Q: The target is a bacterial ferredoxin: MTMKIKVDFDLCESNGLCEAMAPEVFELDDDDFLQLNAEETTDENMDNVKRAVAACPRAAITLVEE

The starting design is an 89-residue minibinder: SAMLRLLRRFAVRFLREFVRQGVKTPEEARRLVERVAKEYGLGEAVEVFAKHLRKLFEKHPPDEVGRVFLIKFFGFSEEEVERILRELQ

The two are predicted to dock like this:
Amino acid sequence: MTMKIKVDFDLCESNGLCEAMAPEVFELDDDDFLQLNAEETTDENMDNVKRAVAACPRAAITLVEE
Amino acid sequence: SAMLRLLRRFAVRFLREFVRQGVKTPEEARRLVERVAKEYGLGEAVEVFAKHLRKLFEKHPPDEVGRVFLIKFFGFSEEEVERILRELQ
Repeated sequence: MTMKIKVDFDLCESNGLCEAMAPEVFELDDDDFLQLNAEETTDENMDNVKRAVAACPRAAITLVEE
Repeated sequence: SAMLRLLRRFAVRFLREFVRQGVKTPEEARRLVERVAKEYGLGEAVEVFAKHLRKLFEKHPPDEVGRVFLIKFFGFSEEEVERILRELQ
């Protein structure tokens, strides 16, 4: 199952818990801006991505079915 | 969410120990975060937390690192952290 990973940058405060939950997908750069290393979920990252969605203090991350 | 609530409970536990033990170095903070994170089932996040704690020691006085960690990463307000710290006294 593959879903698109969407981030609402108006809500995102760059807290970094998504990086802690799914570091293979989410990374804060040196300026504390959130970078995504994947645009979609995979079978391998799905569990971590779901944890990152649940961990975001601003609920800025959503998964959208294609 | 349940995950965010778990993470915030971990963060409060970490801050209380950080202050109680007088953590002053990134190495002490890494050992502490590893112990507390494993206690909360968050062992997989230790490397990310340790990376960010080390960066905070580079930017802030040691006695501010715990407070900044909670505010920046876990969404605590300054008022919430002040309350937590006051309760330790």

Where do they meet?

A: Binder helix 1 lies against target R51, A54, A55 and P57. Helix 3 crosses target E19 and A20, and helix 4 reaches target N15, G16, L17 and D32. All structures here are modeled, and the binding effects are estimates that no experiment has tested.

Q: Each round alters the parent sequence, the best design so far. What does L42F/K72E do?

A: Predicted affinity falls. Binder L42 only grazes target M21, while binder K72 forms a salt bridge with target D32 and a backbone hydrogen bond to N15. The variant has no reliable pose, so repulsion between glutamate and D32 is only an inference.

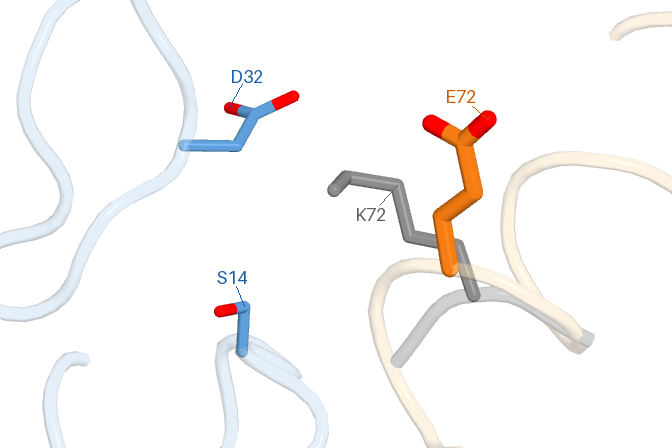
K72E near target S14 and D32, with the old side chain gray, the new one orange and target residues blue. Here and below, any dashes link polar atoms that lie close in one sampled model; some don't hold up in repeat predictions, and the text doesn't count them.

Q: What about L4P?

A: It is predicted to impair binding. Binder L4 rests on target P57, and the variant cannot be placed confidently. Proline may lose that packing or distort helix 1.

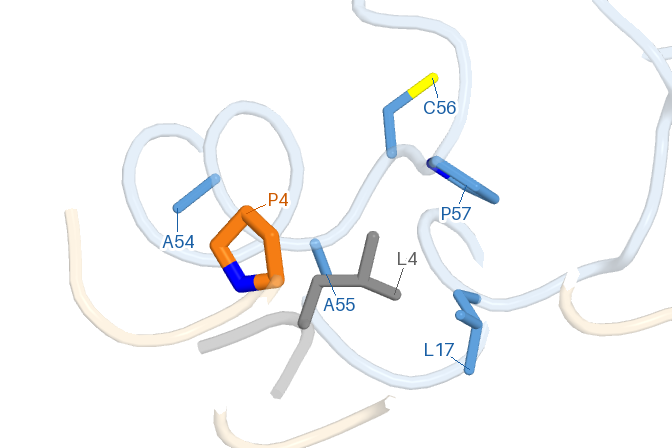
L4P beside target L17, A54, A55, C56 and P57.

Q: And E44H/K72E?

A: Predicted affinity is lower. The replacements remove the binder's salt-bridge partners for target R51 and D32, and no dependable pose emerges. Either loss could be responsible.

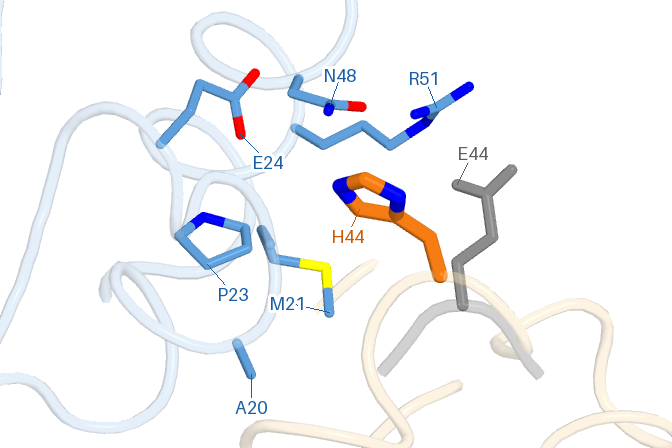
E44H near target A20, M21, E24 and R51.

Q: How does M3L/K59R fare?

A: Predicted affinity rises, and this becomes the parent sequence. In helix 1, leucine keeps methionine's contacts with target R51, A54 and A55. In helix 3, arginine forms a salt bridge with target D32 where lysine has no lasting contact, and binder F49 gains target L17. The new charge pair is a plausible cause, though neither replacement is tested alone.

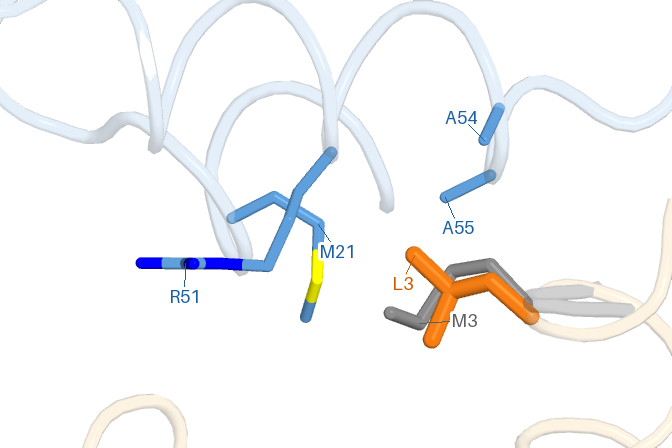
M3L against target M21, R51, A54 and A55.

Q: What happens with L4F/R59W?

A: The variant is predicted to bind more weakly. Phenylalanine keeps target P57 and adds L17, but tryptophan gives up the bridge to target D32. Binder S1 also loses packing on target A54, and binder K72 its bond to target N15. The extra hydrophobic contact apparently does not compensate.

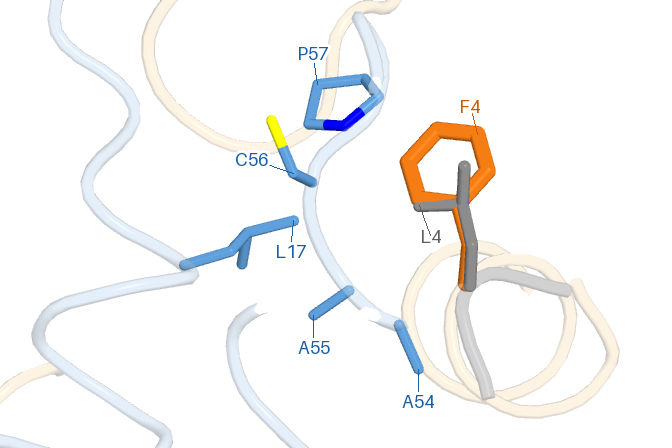
L4F beside target L17, A55 and P57.

Q: And K55R alone?

A: It is predicted to improve binding and joins the parent sequence. This helix 3 lysine brushes target D29 and D30, while arginine also brushes L28 and D32. Its broader charged group may suit that acidic patch, although such light contacts do not fully explain the gain.

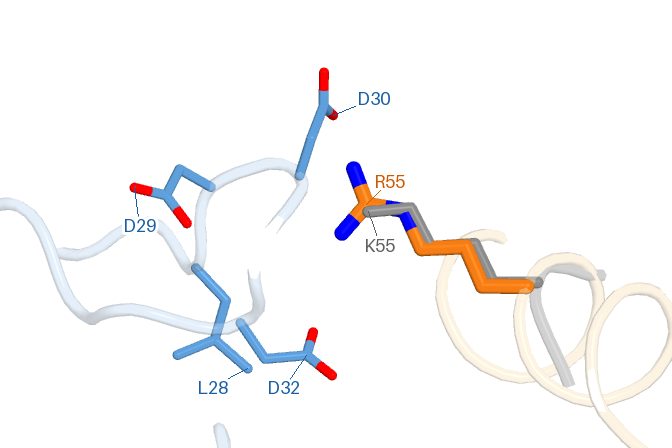
K55R near target L28, D29, D30 and D32.

Q: What does K51H/F73S do?

A: Predicted affinity falls sharply. Histidine loses the salt bridge from helix 3 to target E19. In helix 4, phenylalanine's packing on target N15 and G16 gives way to a hydrogen bond between the backbones of serine and G16. That is probably a poor trade for a charge pair and a large nonpolar side chain.

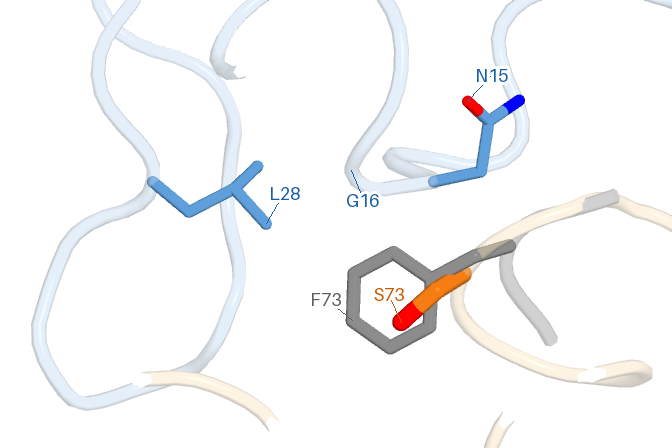
F73S beside target N15, G16 and L28.

Q: How about F49Y/K72D?

A: Predicted affinity is much lower, with no trustworthy pose. In the parent sequence, F49 touches target L17 and A20, and K72 bonds to target S14, N15 and D32. Tyrosine may push a hydroxyl into a nonpolar contact, and aspartate may repel D32.

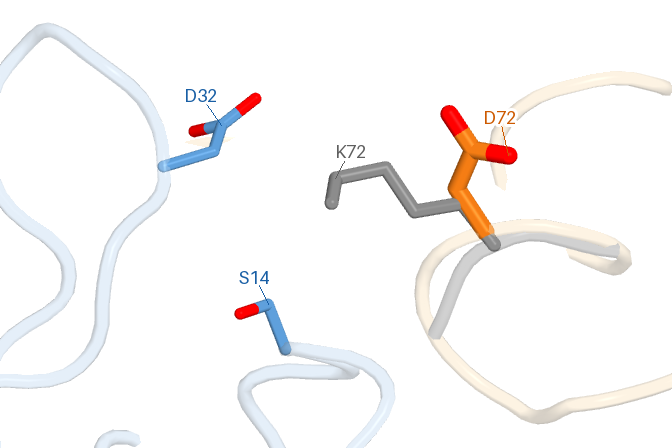
K72D near target S14 and D32, with the variant laid onto the earlier design's pose.

Q: What comes of E44P/A45L?

A: The pair is predicted to impair binding severely. Binder E44 pairs with target R51, and binder A45 sits against target A20. The variant's placement is uncertain, but proline removes a charge and may disturb helix 3, while leucine may crowd a tight spot.

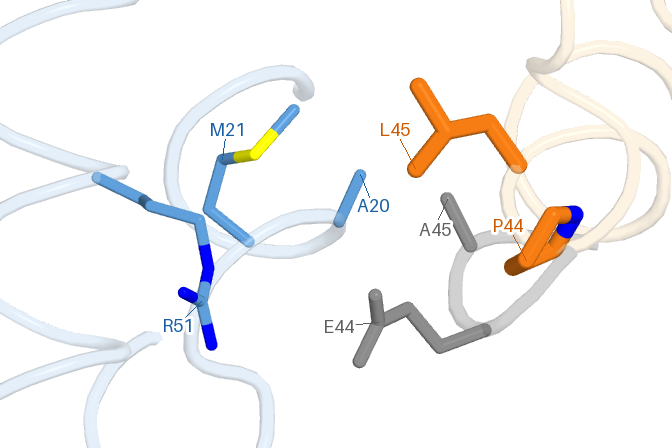
E44P and A45L near target A20, M21 and R51.

Q: And S1W/V48K?

A: This design is predicted to bind much more weakly and finds no convincing pose. Binder S1, in the terminal loop, hydrogen-bonds to the backbone of target A54, and binder V48 lies on target E19, A20 and P23. Tryptophan may be too bulky, and lysine may fit valine's packing site poorly despite the nearby acid.

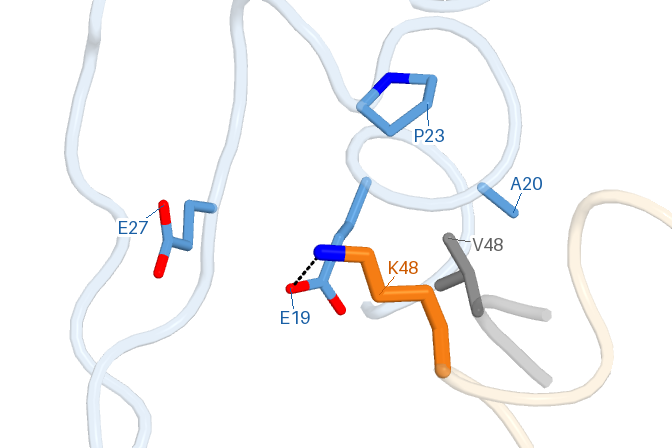
V48K beside target E19, A20, P23 and E27.

Q: What does the L42V round show?

A: Predicted affinity falls. Leucine in helix 3 skims target M21 and R51, whereas valine makes no persistent contact, and binder L7 loses target A55. The shorter, branched side chain may shift how the binder's helices sit together.

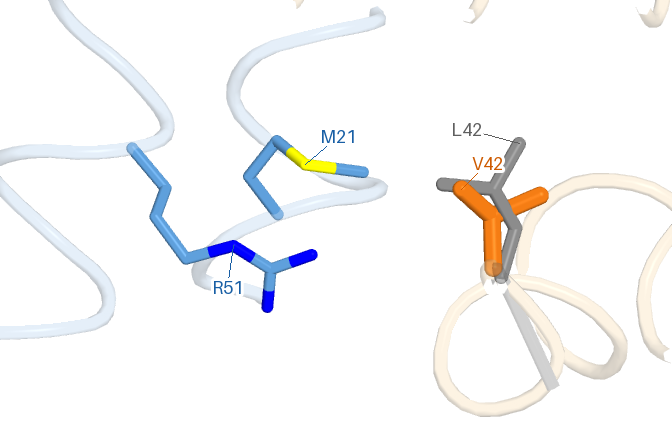
L42V near target M21 and R51.

Q: What about L4R/A45Q?

A: Predicted affinity falls steeply. Arginine trades packing on target P57 for hydrogen bonds to the backbone of A54 and C56. Glutamine keeps target A20, bonds to its backbone and reaches M21. Meanwhile binder S1, F49 and K72 each lose a contact. The new bonds may not repay the cost of fitting larger polar groups and stripping their water.

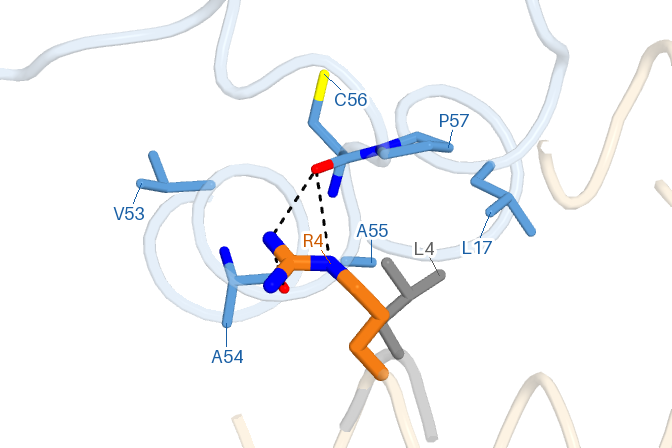
L4R beside target L17, A54, C56 and P57.

Q: And L7K/K72P?

A: Predicted affinity is far lower, and the pose is unresolved. Lysine puts a charge where binder L7 meets target A55. Proline removes the side chain that pairs with target D32 and may bend helix 4. Their effects cannot be separated.

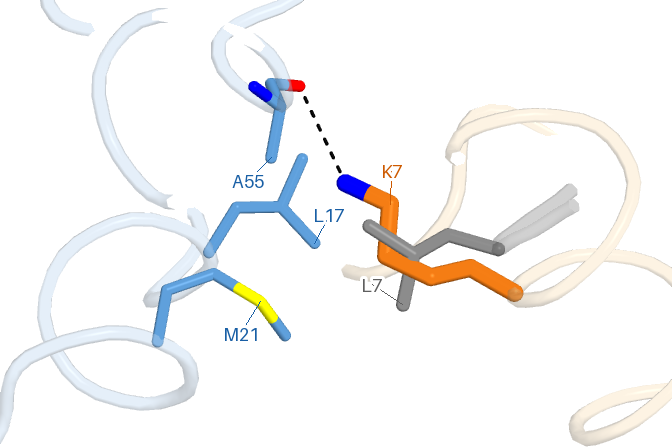
L7K near target L17, M21 and A55.

Q: How does D63R/F73M do?

A: It is predicted to bind much more tightly and becomes the parent sequence. Methionine lies on target G16 and L17, rather than phenylalanine's N15 and G16, while binder F49 lets go of L17. Binder position 63, also in helix 4, holds no stable contact before or after. A flexible methionine may fit better, and arginine may favor the acidic target at a distance, but neither can take sole credit.

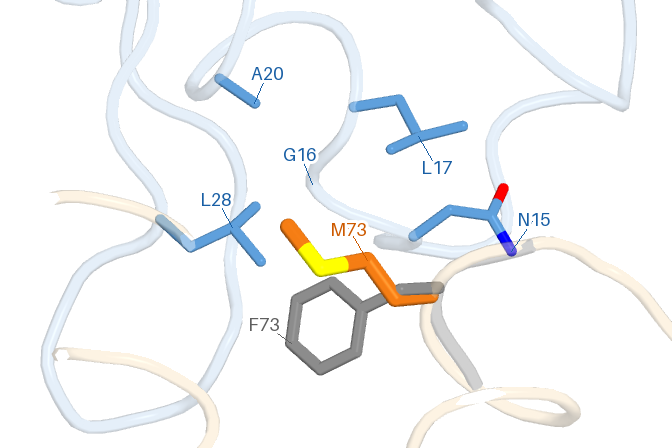
F73M among target N15, G16, L17, A20 and L28.

Q: What does V48N do?

A: It is predicted to impair binding greatly. Valine nestles against target E19 and A20, and the asparagine variant has no reliable pose. Together with the earlier lysine, this suggests that the position needs a compact nonpolar side chain.

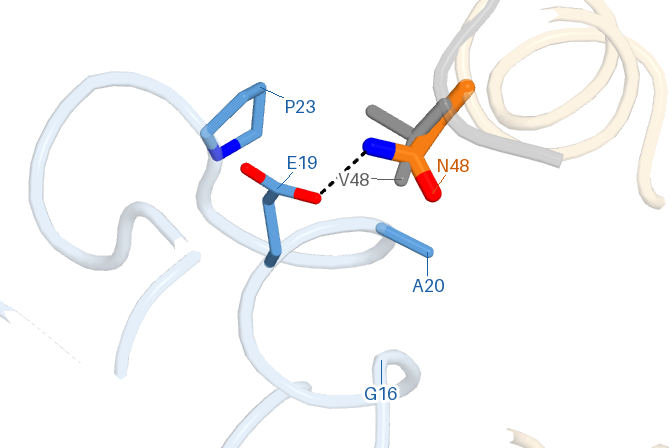
V48N beside target G16, E19, A20 and P23.

Q: And R59E?

A: Predicted affinity is much lower. Arginine bonds to the backbone of target D30 and pairs with D32, and glutamate does neither. The parent sequence's bridge from binder R55 to target D30 also disappears, as does binder M73's contact with target L17. Repulsion by the acidic patch is a likely cause.

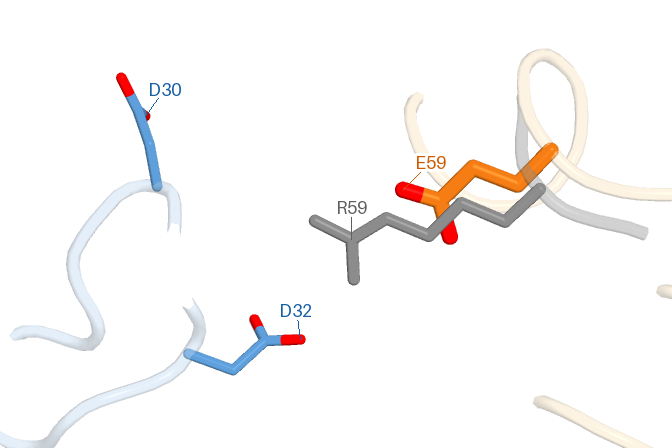
R59E near target D30 and D32.

Q: What happens with L4V/H52Q?

A: Predicted affinity falls markedly. Valine loses target P57 and merely brushes A54 and A55. In helix 3, histidine's hydrogen bond to target E19 and packing on L28 fade to glancing contacts with glutamine. Binder S1 and L3 also lose target A54, so both regions appear to loosen.

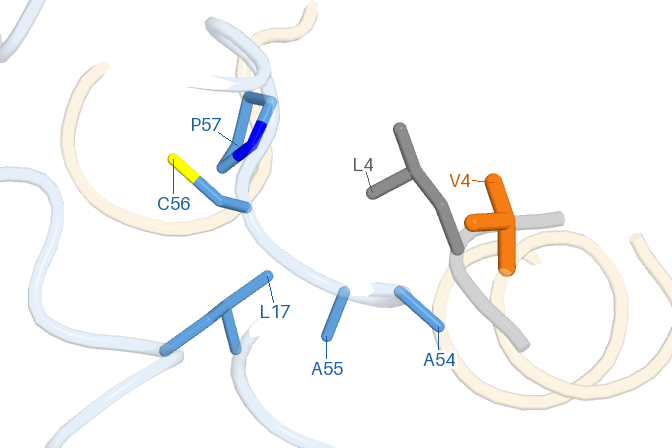
L4V beside target A54, A55 and P57.

Q: Which design is best overall?

A: The one carrying M3L/K55R/R59 in place of K59, together with D63R/F73M, has much higher predicted affinity than the start: SALLRLLRRFAVRFLREFVRQGVKTPEEARRLVERVAKEYGLGEAVEVFAKHLRRLFERHPPREVGRVFLIKMFGFSEEEVERILRELQ

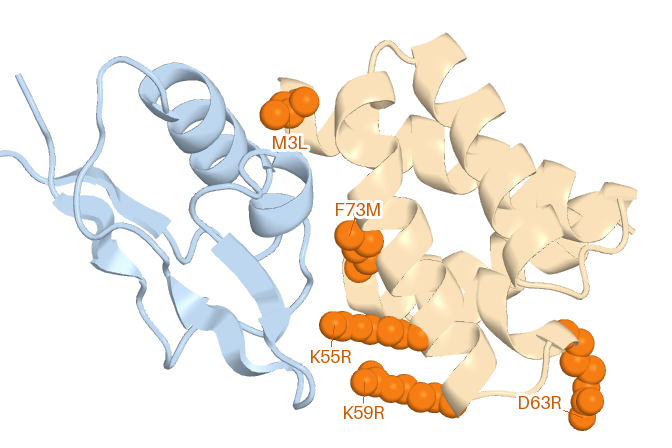
The final complex, with the target pale blue, the binder pale orange and side chains that differ from the start as orange spheres.

Q: So what does this target want from a binder?

A: The predictions favor nonpolar packing bordered by complementary charges. Binder L3, L4 and L7 cover target A54, A55 and P57. Small A45, compact V48 and aromatic F49 meet target A20, while binder M73 and F74 cover target L17.

Around that core, they favor positive binder residues facing target acids: R55 at D30, R59 and K72 at D32, and K51, alongside the hydrogen-bonding H52, at E19. Binder E44 supplies the opposite charge for target R51. Several of these preferences rest on paired replacements and remain tentative.

Single replacements argue most directly against an acid at binder position 59, a polar side chain at 48, proline at 4 and valine at 42. Paired ones also caution against acids at 72, bulk at 45 and other prolines in the contacting helices.